# Editing a helical minibinder against a chalcone isomerase domain-containing protein

The starting design is a 72-residue minibinder with two helices, and the model cannot settle on how it sits against its target, a chalcone isomerase domain-containing protein from Betaproteobacteria. All structures and changes in binding described here are computed, not measured.

Target: MQAQEFLDQVHPVSPAWQSQGTGTLTWSVFSVYHATLWTSGPLVLEAGEPANPHFALQFSYLRNVSAESIVEASQREIARLAEPTLEQMQRWEAALRKVMPDAHRGDVLWMIFERGQAVSFHHADGALGRIADPDLAIAMAHIWFHPDCHSQRLRLQLLKET

Starting design: NLTPSEAQKKEEREDKIDKLQEMLFKTQSAIAKVEALKAANPGKAGEYEKQLQKLRAIKHTLEQMILALQAQ

Predicted starting complex, target first:
Amino acid sequence: MQAQEFLDQVHPVSPAWQSQGTGTLTWSVFSVYHATLWTSGPLVLEAGEPANPHFALQFSYLRNVSAESIVEASQREIARLAEPTLEQMQRWEAALRKVMPDAHRGDVLWMIFERGQAVSFHHADGALGRIADPDLAIAMAHIWFHPDCHSQRLRLQLLKET
Amino acid sequence: NLTPSEAQKKEEREDKIDKLQEMLFKTQSAIAKVEALKAANPGKAGEYEKQLQKLRAIKHTLEQMILALQAQ
Repeated sequence: MQAQEFLDQVHPVSPAWQSQGTGTLTWSVFSVYHATLWTSGPLVLEAGEPANPHFALQFSYLRNVSAESIVEASQREIARLAEPTLEQMQRWEAALRKVMPDAHRGDVLWMIFERGQAVSFHHADGALGRIADPDLAIAMAHIWFHPDCHSQRLRLQLLKET
Repeated sequence: NLTPSEAQKKEEREDKIDKLQEMLFKTQSAIAKVEALKAANPGKAGEYEKQLQKLRAIKHTLEQMILALQAQ
């Protein structure tokens, strides 16, 4: 199934989904995944971040990465960027652990953002869960789009900035 | 297509890389934890920096082992 058909099926939007930039996350000596940004309609930016009411990240994994490693890496970057309370970190970790799968080489994983409201996770084989936590939805998106995120090259690739 | 023998050797190499990758993730997690302890405890920064030097050496060794396997 093509990526646009998948998005149209699991999360229909208006204006229609449009692909934006594609980039690669490199960690240490690995290329970990390719990622593609999708937006409802043309890309809209506020302060260098996607401001569309709906946007999504499509991940194509190049290496095996355990759910534990994905959650830990996500939590570490969130902590650095958002400086959440201990209670927020614990609540967010528990929520992420409920939905995050092990990623295997060749897997496609989706994160679909309802901007400032929720983040939903999908595997190609089905829905993994929706987290209706506005602050977490913002914090998760910041991993890829915050001006100070660690993955600056990937951020620019996703946003198609030269 | 790879021969069966070539396919088996590639699979064994990927298995080794996967194990080293897991060790590398754990080493990086340990580095992050010790960096946080160092930042929270300025009076013990020397002790933590000594630990970090050991962890960074392990990280470097793991990276070199992975690169060597990738070059085969």

Each variant edits the binder and is compared with the working design, the best one up to that point.

## Variant 1

With I17Y + D18V + S29H, computed binding goes down. These edits add bulk and remove a charge on the binder's first helix. Neither design has a reliable placement, so contacts cannot explain the drop.

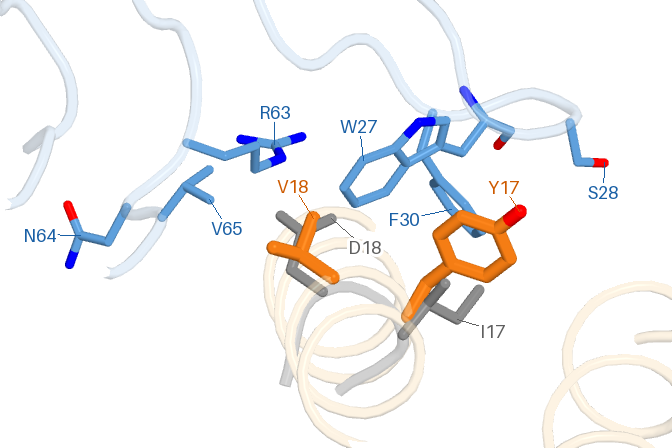
D18V and I17Y near target Phe30, Arg63 and Asn64, with the old binder overlaid on the new pose, old side chains gray, new ones orange and target residues blue. Here and below, any dashes link polar atoms that lie close in one sampled model; the text follows the consensus of the predictions, so the two can differ.

## Variant 2

Q21R + F25Y + S29A is inferior by the score. The first helix gains a positive charge and trades one hydroxyl for another, but its placement remains uncertain and the cause unclear.

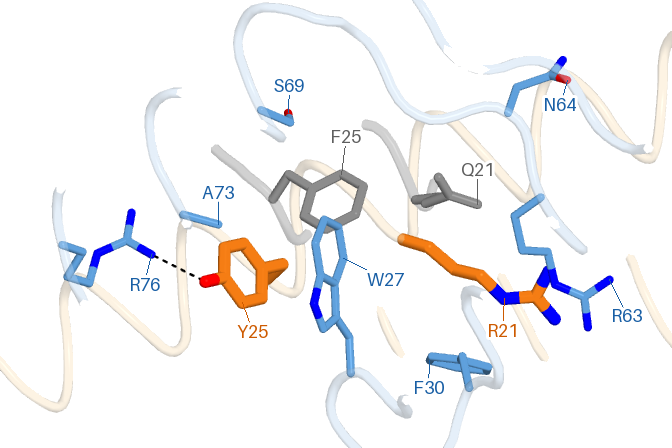
F25Y and Q21R with target Trp27, Phe30 and Arg63.

## Variant 3

D15N + Q21G + S29T is expected to enhance affinity greatly, and becomes the working design. A well-defined complex appears: on the first helix, Asn15 hydrogen-bonds to target Arg105, Thr29 rests against target Glu72, and Gly21 grazes target Phe30. Removing the side chain at 21 may let the helix approach more closely, though no edit is tested alone.

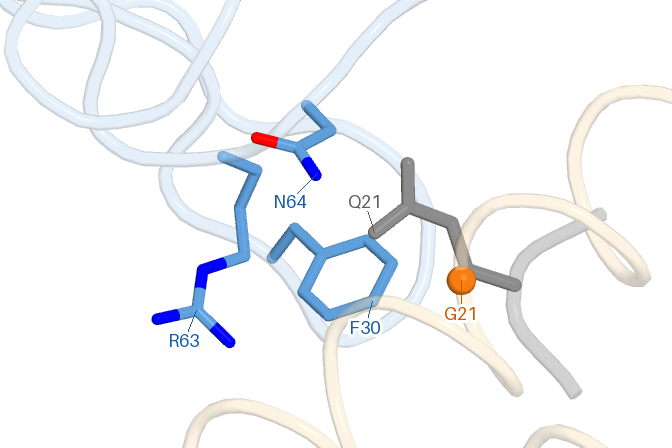
Q21G with target Phe30, Arg63 and Asn64.

## Variant 4

Computed binding goes down with I17L + D18E + Q28M. Binder Ile17 lies against target Phe30 and Arg63, whereas leucine only brushes Phe30. Glu18 keeps the aspartate's salt bridge to target Arg63 but not the one to Arg105. Met28 contacts target Ser28 instead of Trp27. Looser packing at these aromatic rings may contribute.

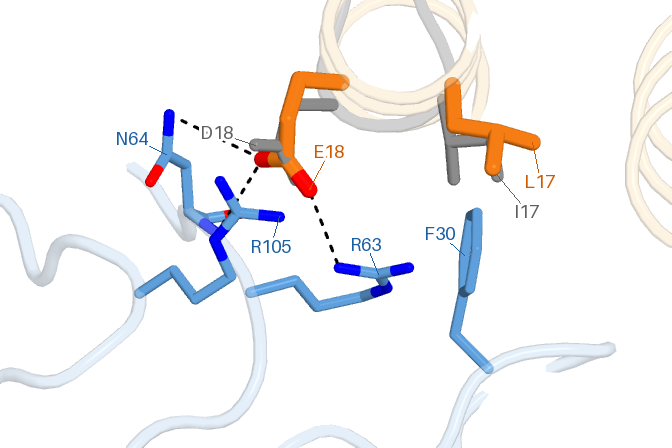
D18E and I17L with target Phe30, Arg63 and Arg105.

## Variant 5

E14R + F25A + T29I is predicted to be severely damaging, and the pose becomes unreliable. Binder Glu14 pairs with target Arg63, which an arginine would probably repel. Alanine also removes the ring that Phe25 sets against target Trp27, Phe30 and Val65, and isoleucine replaces a hydroxyl beside target Glu72.

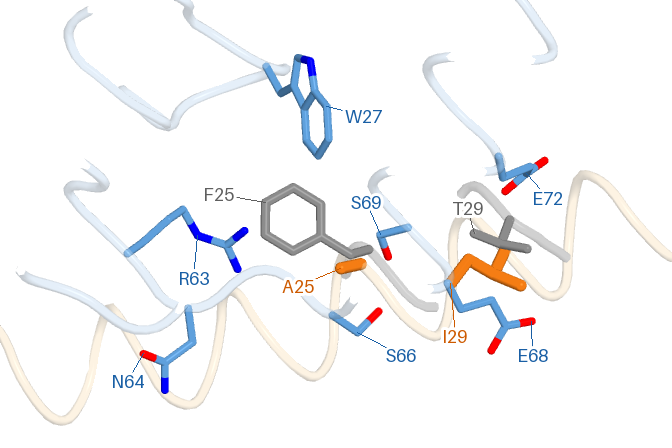
F25A and T29I with target Trp27, Ser69 and Glu72.

## Variant 6

E11D + E14Q + F25L is expected to reduce affinity. Leu25 keeps the phenylalanine's partners, but the shorter Asp11 loses the salt bridge to target Arg105, and neutral Gln14 loses the one to target Arg63. Weaker charge pairing is a plausible cause.

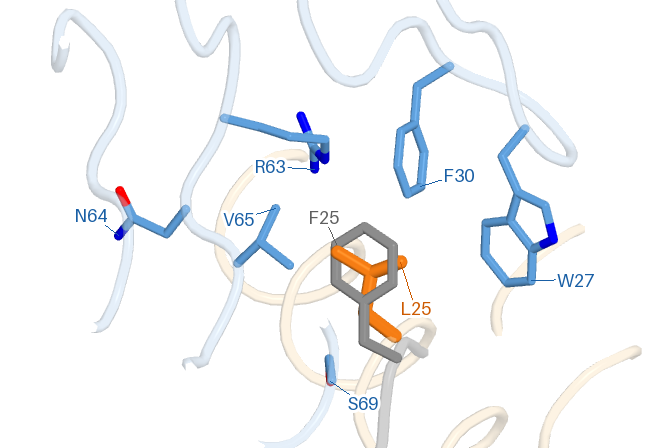
F25L with target Trp27, Phe30 and Val65.

## Variant 7

With T3S + F25N + Q28L, computed binding goes up, and all three edits carry forward. Asn25 gives up packing on target Phe30 and Val65, stays against Trp27, and hydrogen-bonds to Arg76 and the Ser69 backbone. Leu28 adds target Arg76 to the glutamine's contact with Trp27, while binder position 3 stays off the interface. A small amide beside a nonpolar neighbor seems to suit this mixed aromatic and polar surface.

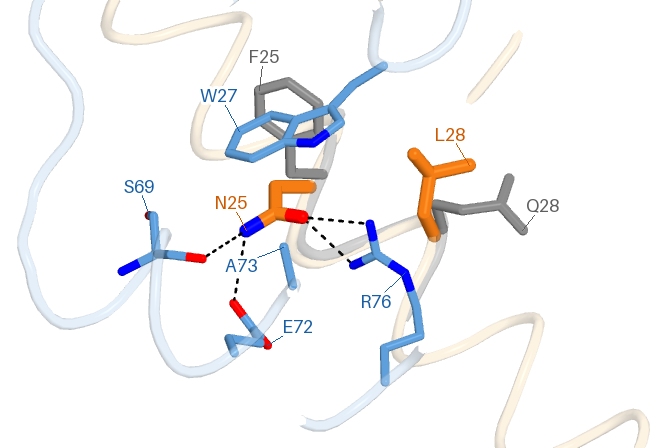
F25N and Q28L with target Trp27, Ser69 and Arg76, the old binder overlaid on the new pose.

## Variant 8

I17M + G21T + A32W is inferior by the score. Trp32 extends beyond the alanine's contact with target Arg76 to Gln75, Ala79 and Met89, and Thr21 presses on target Phe30. However, Met17 leaves Phe30, and binder Asn15 and Asp18 lose their bonds to target Arg105. The added bulk may shift the helix away from these anchors.

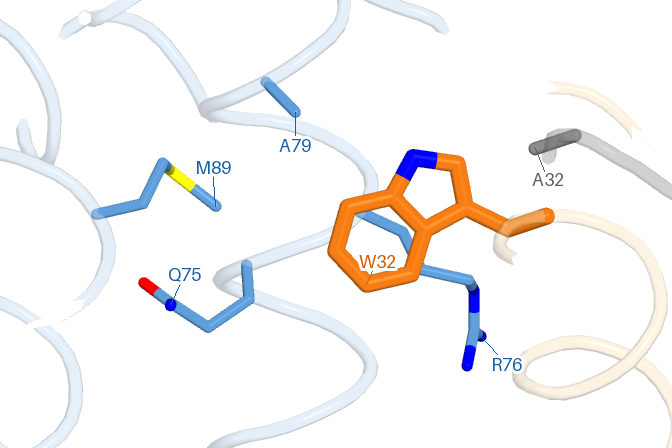
A32W with target Gln75, Arg76, Ala79 and Met89.

## Variant 9

Computed binding falls sharply with E14Q + E22T + L28W, leaving no dependable pose. The edits remove binder Glu14's salt bridge to target Arg63 and the carboxylate through which Glu22 bonds to target Ser66 and Ser69. Tryptophan may also be too large for Leu28's place against target Trp27 and Arg76.

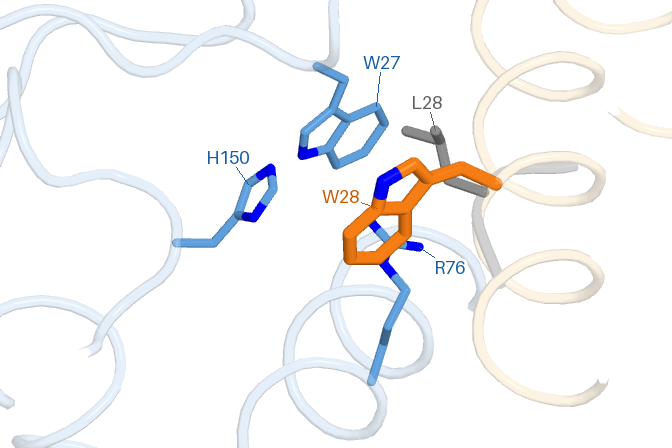
L28W with target Trp27, Arg76 and His150, the variant overlaid on the earlier pose.

## Variant 10

D18Y + N25F + I66F is far inferior by the score, and the binder's placement becomes uncertain. Aromatic rings replace Asp18, which bridges target Arg63 and Arg105, the hydrogen-bonding Asn25, and Ile66, which sits on the second helix against target Val29 and Phe30. Lost polar bonds and crowding could both matter.

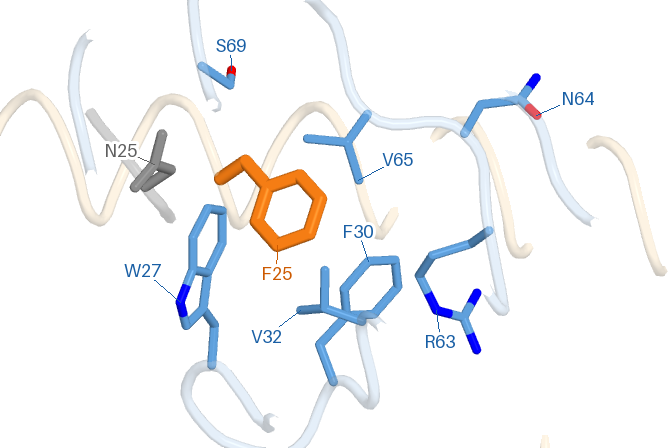
N25F with target Trp27, Phe30 and Ser69.

## Variant 11

D18E + A32S + K59R is predicted to be tolerated, with essentially no change, so the working design stays. Glu18 keeps the salt bridge to target Arg105 and packs on Arg63 without pairing with it. Ser32 meets target Arg76 as alanine does, and Arg59 loses the lysine's faint contact with target Ser28. Retaining an acid at 18 may be what limits the cost.

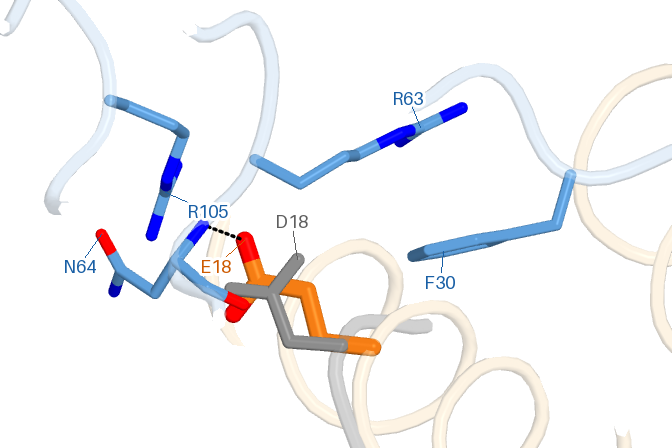
D18E with target Arg63, Asn64 and Arg105.

## Variant 12

N15D + N25F + A32S is expected to reduce affinity substantially. Asp15 turns the hydrogen bond to target Arg105 into a salt bridge, but Phe25 swaps the asparagine's hydrogen bonds for packing on target Ser69, Glu72 and Ala73. Binder Ser32 and Leu28 lose target Arg76, and Thr29 loses its bond to target Glu72. The ring probably disturbs this polar patch.

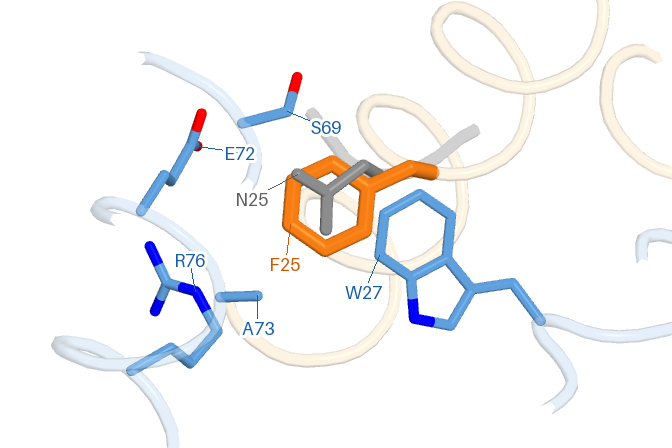
N25F with target Trp27, Ser69, Glu72 and Arg76.

## Variant 13

With D18L + L24F + Q70H, computed binding goes down steeply. Leu18 packs on target Asn64 and Val65 but cannot form the aspartate's salt bridges to Arg63 and Arg105, a likely cost. Phe24 leans on target Ser28, which leucine only grazes, and His70 reaches target Phe30, evidently without compensating.

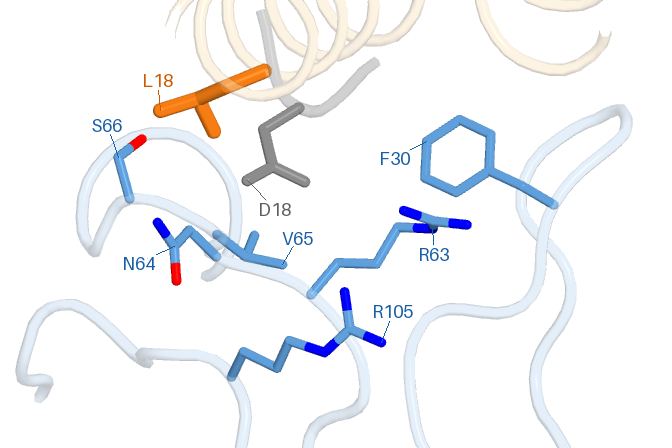
D18L with target Arg63, Asn64, Val65 and Arg105.

## Variant 14

G21V + N25V + Q70V is predicted to be highly damaging. Val21 pushes against target Phe30 and Arg63, where glycine makes only light contact with Phe30. Val25 packs on target Trp27 and Phe30 without the asparagine's hydrogen bonds, and Val70 loses a marginal contact with target Val29. Extra nonpolar contact appears a poor substitute for close approach and polar bonding.

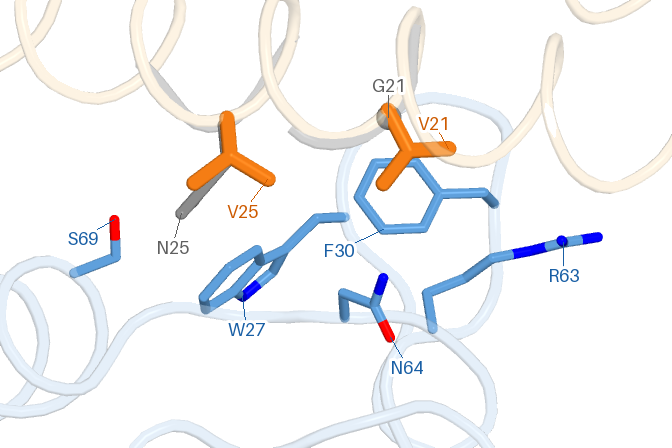
N25V and G21V with target Trp27, Phe30 and Arg63, the old binder overlaid on the new pose.

## Variant 15

M23K + L24I + M65Q is superior by the score and becomes the working design. Where Leu24 only skims the target, Ile24 settles against its Trp27 and Ser28, perhaps because branching near the backbone fits better. Lys23 and Gln65, like the methionines they replace, make no lasting target contact, but could help indirectly by making the binder's surface more polar.

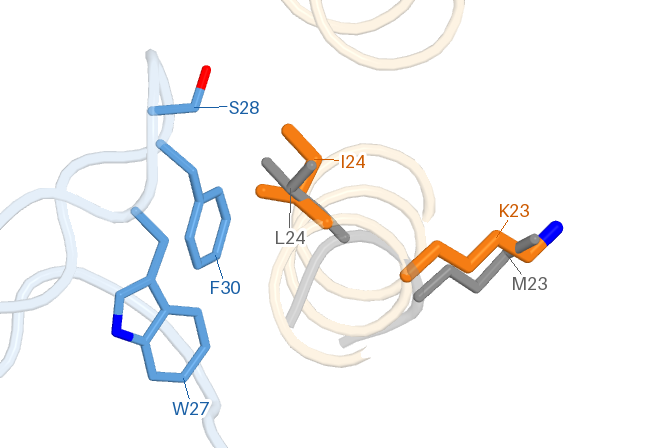
L24I and M23K with target Trp27, Ser28 and Phe30.

## Variant 16

Computed binding drops heavily with N15D + N25F + T29S. Asp15 again pairs with target Arg105, while Phe25 again gives up the hydrogen bonds to target Ser69 and Arg76. Ser29 keeps the threonine's bond to target Glu72 but loses its packing there and its bond to Arg76. Every return to Phe25 has scored much worse, which implicates it without isolating it.

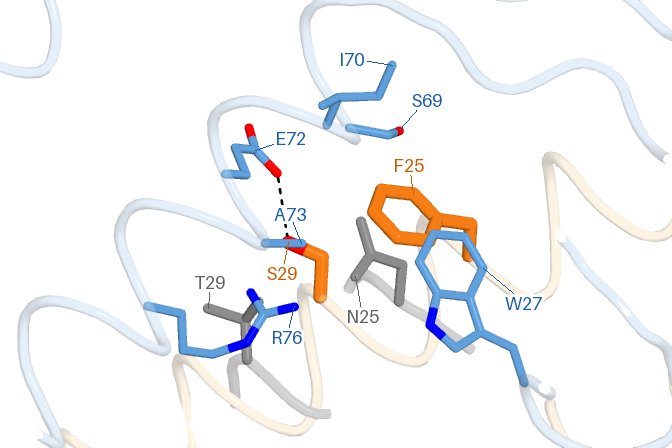
N25F and T29S with target Ser69, Glu72 and Arg76.

## Variant 17

I17N + I24F + E63P is expected to reduce affinity greatly. Asn17 hydrogen-bonds to target Arg63 but abandons the isoleucine's packing on Phe30, which the bulkier Phe24 now reaches. Pro63 loses the glutamate's hydrogen bond to target Ser28 and may distort the binder's second helix.

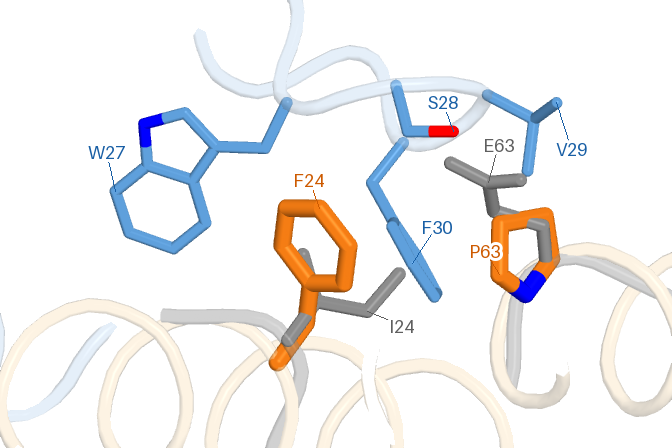
I24F and E63P with target Trp27, Ser28, Val29 and Phe30.

## What the predictions favor

The best design is variant 15, which carries T3S + D15N + Q21G + M23K + L24I + F25N + Q28L + S29T + M65Q. It has a confidently modelled interface and far better computed binding than the start.

Final design: NLSPSEAQKKEERENKIDKLGEKINKTLTAIAKVEALKAANPGKAGEYEKQLQKLRAIKHTLEQQILALQAQ

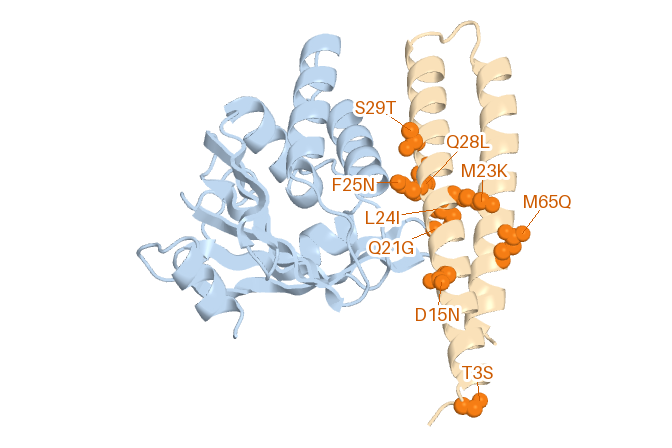
The whole final complex, with the target pale blue, the binder pale orange and side chains that differ from the start as orange spheres.

Because edits always come in groups, the preferences at single positions are inferences. The predictions favor a first helix with polar anchors on either side of compact nonpolar packing. At one end, the target's loop residues Arg63 and Arg105 call for acids at binder positions 14 and 18, supported by Asn15. Glutamate can be tolerated at 18, but aspartate pairs with both arginines.

In the middle, the target's Trp27 to Phe30 stretch suits binder Ile17, Ile24 and Leu28, with Gly21 leaving room. The second helix adds Ile66 against target Val29 and Phe30, and Glu63 bonded to target Ser28. At the other end, the target helix bearing Ser69, Glu72 and Arg76 favors small hydrogen-bonding side chains, binder Asn25 and Thr29, alongside a salt bridge from Lys26 to Glu72 and a small residue at 32.

The predictions argue against removing the acids at 14 or 18, filling position 21, replacing Asn25 with a hydrophobic residue, putting proline at 63, or adding large aromatic rings at 24, 28 or 32.